A phenylalanine on one of the target's helices was the landmark of this site, lying within reach of several large side chains of the starting binder. The target was thymidylate kinase from Alphaproteobacteria, and the binder was a miniprotein of 65 residues. All structures here were modeled, and every verdict on binding was a prediction drawn from those models, with nothing measured.

Target sequence: MQRGFFITLEGGEGAGKTTLLANLQARLRSQGHEVVLTREPGGTPGAEAIRALLVTGSADRWTALSELCLFFAAREDHLDRLIRPALARGAIVLCDRFSDSTRAYQGQAGGAGRAAVDMLDQLIVGTTQPDLTLILDIDPAIGLKRAAARRGHEDRFEGKAFAFHTALRAAYLEIAATYPARCAVLDAATAPQELADVAWSTLNARLNLA

Starting binder: MPSSDEAIERFRAQYREAKRTGDLDAFVDRVKAYLRDHYGIDVDAFDSDSDAFYAYLGFLREVRQ

Predicted starting complex, target first:
Amino acid sequence: MQRGFFITLEGGEGAGKTTLLANLQARLRSQGHEVVLTREPGGTPGAEAIRALLVTGSADRWTALSELCLFFAAREDHLDRLIRPALARGAIVLCDRFSDSTRAYQGQAGGAGRAAVDMLDQLIVGTTQPDLTLILDIDPAIGLKRAAARRGHEDRFEGKAFAFHTALRAAYLEIAATYPARCAVLDAATAPQELADVAWSTLNARLNLA
Amino acid sequence: MPSSDEAIERFRAQYREAKRTGDLDAFVDRVKAYLRDHYGIDVDAFDSDSDAFYAYLGFLREVRQ
């Protein structure tokens, strides 16, 4: 019986996660796998409603801890209604961001902190940890320039990442160092096809796909 | 060439003023317009992705410090 695999993609803005996800989905399907492509926060009607709560209202709408609880409420709904059922039927789940995004963004100073993230992750995610996390590493200035060009805004682009983008890159590299068995750091400055080839090779080396 | 630290400091000043005057909703509108105009990030768009979502929240957290 073919087991499901839970694969997450992580990294800063503009690293090329969307293009890579589409490429990996196509390759996995060509080998006969059922693929569920999803994202966080979101992926279910309940999780999408919570996503909306996180980006609407005044700048002070949520405390850091309330915000963290909303992220995990969305994640619990997503796990219960989409991810766990897919894994149980042997599907491969490709998820655009997951708990490592919460560690990187909400686990820093000024957020609810890493200890709170890890406690909620243990409670909510439990044993449904990713089998593989692809961390797309790129200089934030390059990634933001790519994103701006893709959106037709390259001529307005200010040319430098915010300080928090540099901190996020460092946080992702620290996560990869903490969980080396499930994390692989990929050079996202490479061309999209080269990145896809390396990601594919990584999946095959790290996972026993049948 | 980079003005992202200057932009953060500018928005920090606007945040403190908006908090003092009770205009935090108007402040959020300015942040969203800035991100749309300079980065092409539209967190309210129907097809908004996870990158747009996290960029908005990260920017707000940085500004509120």

That phenylalanine was the target's F71, met by F53, Y54 and L57 of the binder's third helix. Nearby, binder D51 paired with target K17 and R97. The binder's first two helices reached two target loops, around A59 and F162. Each mutant was compared with the template, meaning the best design so far, initially this starting binder.

The first mutant combined D25E, Y39R and R64K, and it came out ahead in the prediction. Binder Y39, in the second helix, had rested against target L144, F157 and F162, whereas the arginine formed a salt bridge with D155. The longer E25 reached target G57 and S58. K64 turned a faint contact into a salt bridge with target D60 and a hydrogen bond to the A59 backbone. Pairing with the target's acidic loop residues plausibly helped, though no change could be credited alone. This mutant became the template.

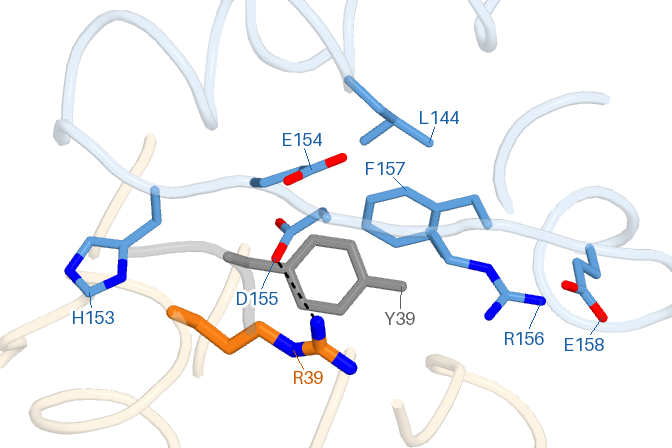
Y39R beside target L144, D155 and F157, with the old side chain gray, the new one orange and target residues blue. Throughout, dashed lines are the polar contacts of just the one model drawn; some don't hold up in repeat predictions, and the text doesn't count them.

With K32N, predicted affinity decreased. The lysine, in the binder's second helix, had donated a hydrogen bond to the backbone of target V55. Asparagine kept no steady contact, probably because it was too short to span the gap, and the template kept K32.

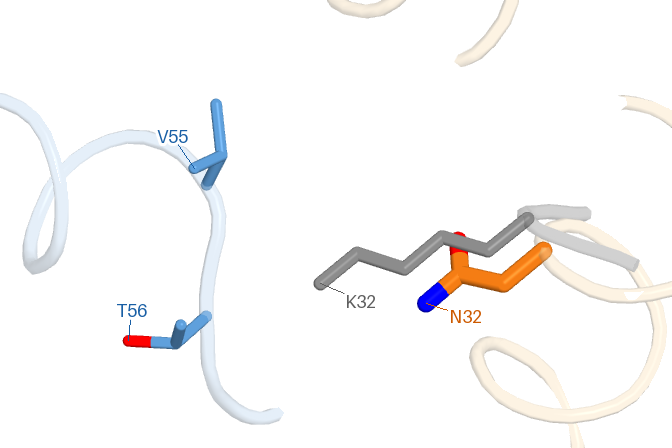
K32N near target V55 and T56.

G58Q left predicted binding essentially unchanged. The glycine in the binder's third helix had made no lasting contact, while glutamine lay against target F164. There was room for a side chain, but the added contact brought no evident benefit and was not adopted.

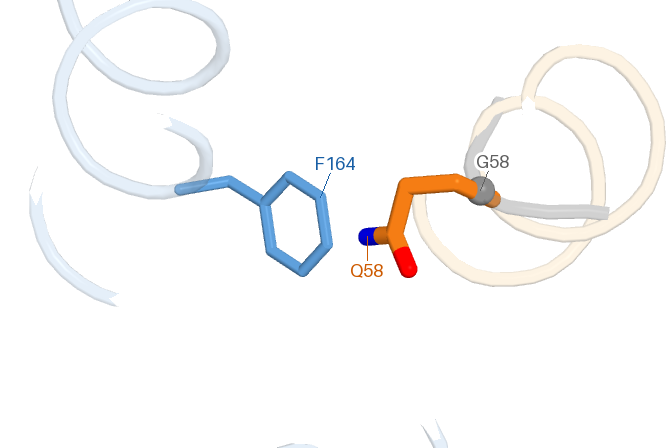
G58Q beside target F164.

S50R came out far behind in the prediction and was dropped. At the start of the binder's third helix, the serine had hydrogen-bonded to target D96 and R97. The mutant could not be placed with confidence, so its contacts were unknown. A long, positive side chain probably fitted poorly in a small space bordered by the target's own arginine.

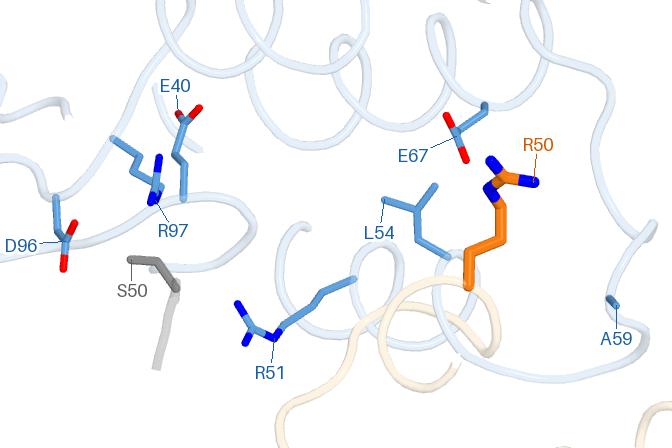
S50R laid onto the template's pose, near target R51, D96 and R97.

R61D made little difference to predicted affinity, and the template stayed. The arginine, late in the binder's third helix, had hydrogen-bonded to the backbone of target Y105, and aspartate found no regular partner. The backbone hydrogen bond between binder L24 and target A59 also disappeared. Neither bond seemed essential.

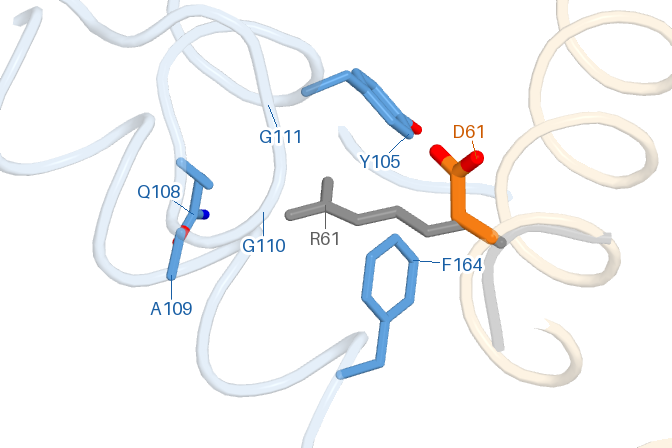
R61D near target Y105, A109 and F164.

Predicted binding was reduced when D5G, L24V and L57Q were made together. In the binder's first helix, glycine gave up D5's hydrogen bond to the backbone of target A161. L24, in the second helix, had covered target S58, A59 and D60, but valine reached only S58. Q57 exchanged leucine's nonpolar contact with target F71 for a hydrogen bond to the L54 backbone. Any of these losses could have mattered, and none of the changes was kept.

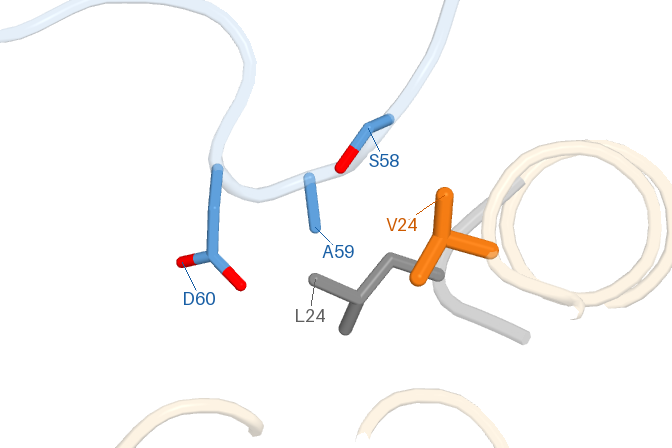
L24V against target S58, A59 and D60.

For Y15E, K19S and V43L, predicted affinity decreased sharply. Binder Y15 and K19, both in the first helix, had held target D60 by a hydrogen bond and a salt bridge. Serine lost the bridge, and glutamate, although it hydrogen-bonded to S58 and the A59 backbone, brought a negative charge close to D60. In the binder's loop, L43 lost valine's contact with target V55. The whole pose shifted, with charge repulsion one likely contributor, and the mutant was set aside.

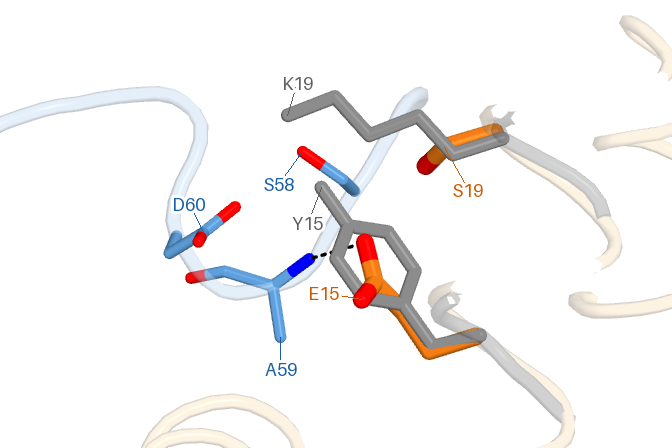
Y15E and K19S near target S58, A59 and D60, with the old binder laid onto the new pose.

The prediction for Y54F was about level with the template, which retained tyrosine. Both rings lay against target F71, R97 and Y105, and phenylalanine traded contact with S101 for P41. The hydroxyl therefore seemed dispensable at this binder position.

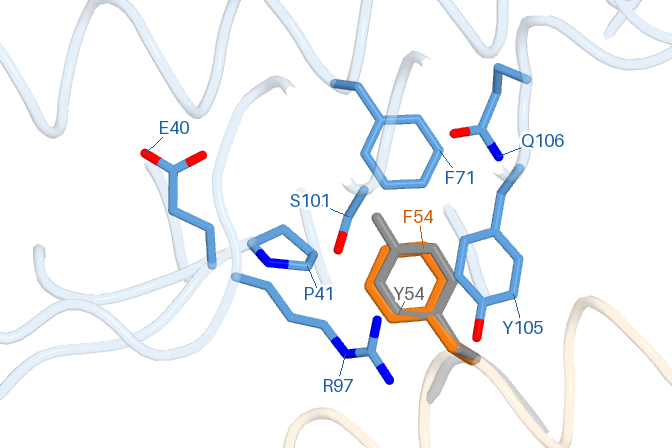
Y54F among target P41, F71, R97, S101 and Y105.

The mutant carrying K19Y, D49W and D51Q fell far behind in the prediction and was discarded. No reliable pose emerged. The changes removed the charges that had paired binder K19 with target D60, and binder D51 with target K17 and R97. They also put a bulky tryptophan in the binder's loop, where D49 had only grazed target R39 and R51. Lost salt bridges and crowding were both possible causes.

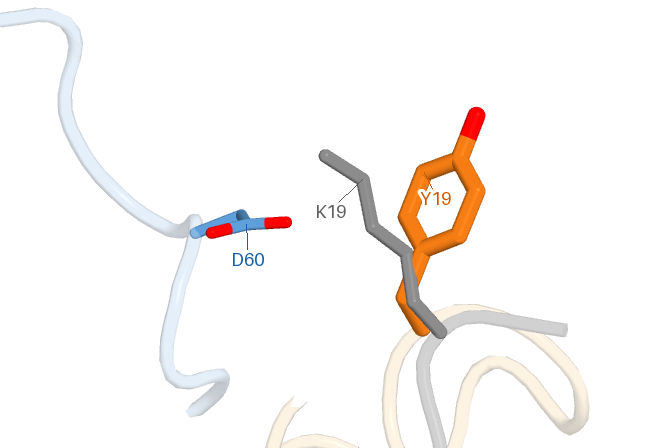
K19Y laid onto the template's pose, beside target D60.

L24Y greatly reduced predicted binding, so leucine stayed. The tyrosine gained a hydrogen bond to target D60 but lost contact with A59, and binder K19 no longer formed its salt bridge with D60. As with the earlier valine, the replacement apparently fitted this loop less well than leucine, and a new hydrogen bond did not compensate.

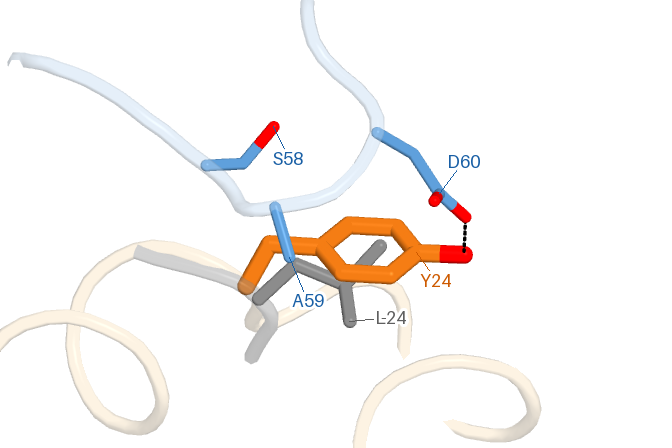
L24Y against target S58, A59 and D60.

F53I, A55Y and Y56I, all in the binder's third helix, brought a large decrease in predicted affinity and were not retained. F53 had nestled among target P41, R51, L54, V55 and F71, while Y56 touched V55 and A55 skimmed E13. The mutant's placement was too uncertain to interpret. Replacing two rings with branched side chains may have left gaps, and the new tyrosine may have lacked room.

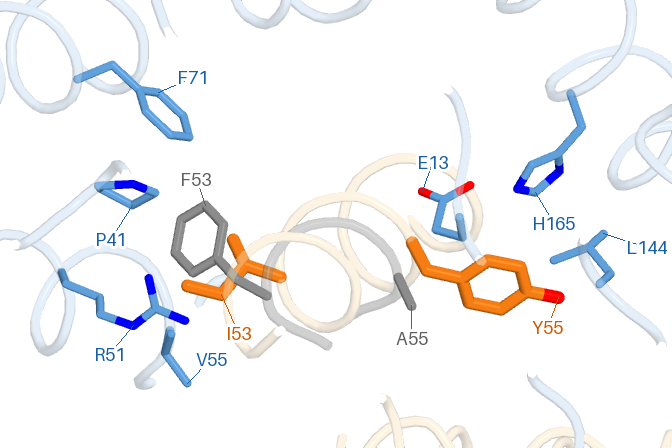
F53I and A55Y near target E13, P41, R51, V55 and F71.

F53Y on its own also came out far behind in the prediction, leaving the template as it was. The ring kept the same target neighbors, so the contacts did not explain the loss. One possibility was that this largely nonpolar pocket buried the hydroxyl without offering it a partner.

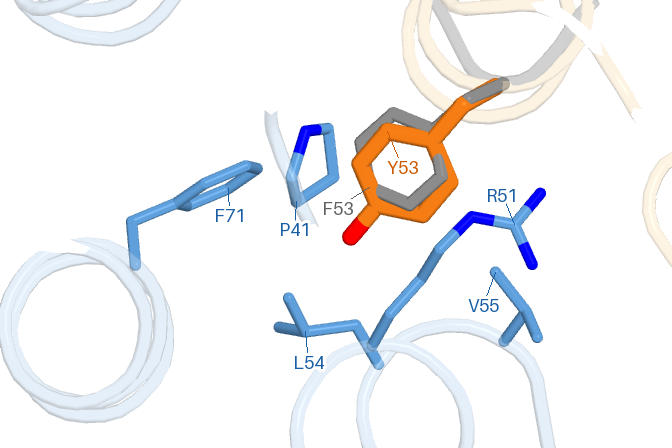
F53Y among target P41, R51, L54, V55 and F71.

With S4I, predicted binding was improved. At the start of the binder's first helix, serine had touched target F157 and hydrogen-bonded to the R156 backbone. Isoleucine gave up the side-chain bond, kept the one between backbones, and spread across target D155, R156 and F157. The broader nonpolar surface probably outweighed the lost bond, since even charged residues offer carbon atoms to lie against. S4I joined the template.

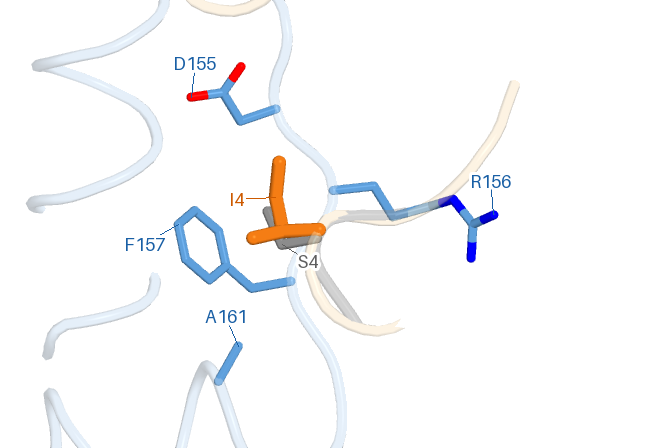
S4I against target D155, R156 and F157.

Predicted affinity dropped steeply with I41L, D44I and E62L, and no trustworthy pose was found. In the binder's loop, I41 had leaned on target R151 and D44 had brushed V55. E62, in the third helix, had lain at the fringe of target K160 and F164. These modest contacts did not account for the result, although making two charged positions nonpolar might have disturbed the binder itself. The changes were abandoned.

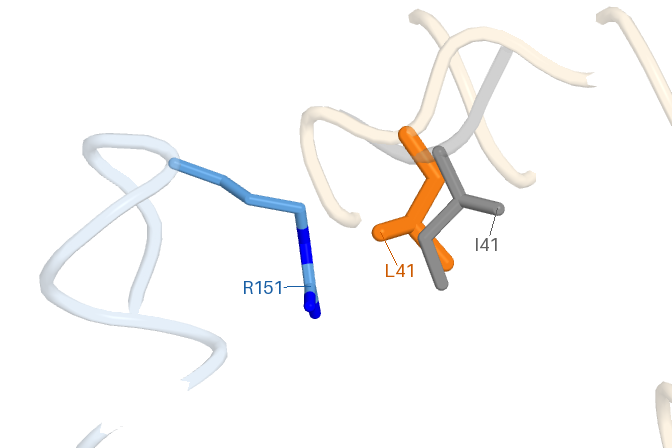
I41L laid onto the template's pose, beside target R151.

E25Q, K32D and L57F together left the binder far behind in the prediction and were not carried forward. Q25 drew back from target G57 and S58, and D32, like the earlier asparagine, lost the hydrogen bond to the V55 backbone. F57 stayed against target F71 and also reached E67, while binder K19 and L24 loosened their hold on the loop around A59. The loss at position 32 fitted the K32N result, but its share could not be separated.

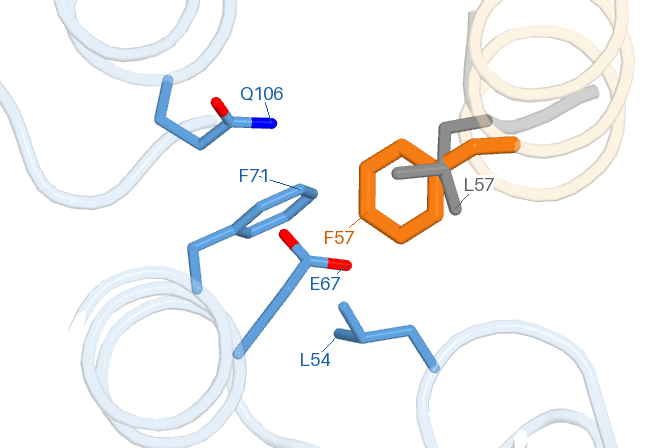
L57F near target L54, E67 and F71.

With L24A, V28I and K32E, all in the binder's second helix, predicted binding was strongly reduced. Alanine retained only target S58 of leucine's partners, although I28 added S58 to valine's contact with A59. Glutamate, which could not donate lysine's hydrogen bond, hardly reached target V55. The result agreed with earlier losses at positions 24 and 32 and left the effect of V28I unresolved. The template stood.

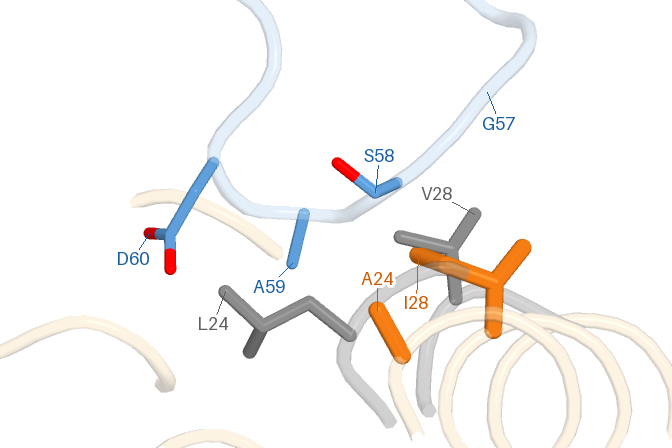
L24A and V28I beside target G57, S58, A59 and D60.

The best design overall thus carried S4I, D25E, Y39R and R64K. It came out far ahead of the starting binder in the prediction, with a confidently modeled interface.

Final binder: MPSIDEAIERFRAQYREAKRTGDLEAFVDRVKAYLRDHRGIDVDAFDSDSDAFYAYLGFLREVKQ

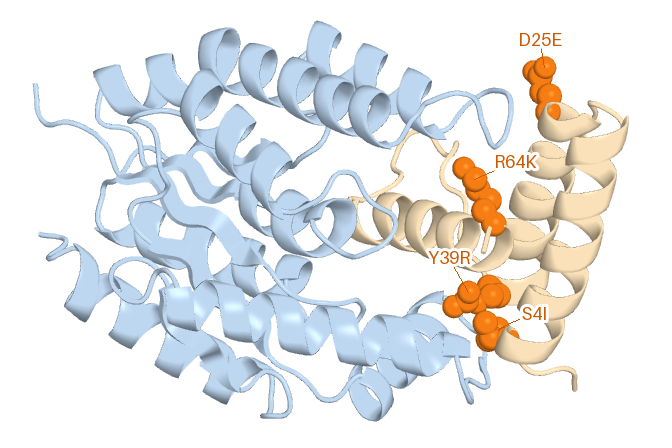
The final complex, with the target pale blue, the binder pale orange and side chains that differ from the start as orange spheres.

At the center of this site, the predictions favored phenylalanine at binder position 53, in the pocket formed by target P41, L54, V55 and F71, with either tyrosine or phenylalanine at 54. Beside them, they favored the small, polar S50 against target D96 and R97. The best design also kept L57 against F71 and D51 between K17 and R97, though these were changed only in combination.

Along the target's stretch from V55 to D60, the predictions favored lysine at binder position 32 and leucine at 24. Less directly, they supported Y15, K19 and K64 as partners for D60. At the target loop from D155 to F157, they favored isoleucine at binder position 4, with arginine at 39 supported only as part of a group. Positions 58 and 61 tolerated the changes tried. The predictions argued against a hydroxyl on the ring at 53, arginine at 50, tyrosine at 24 and shorter side chains at 32, and more tentatively against a negative charge facing D60.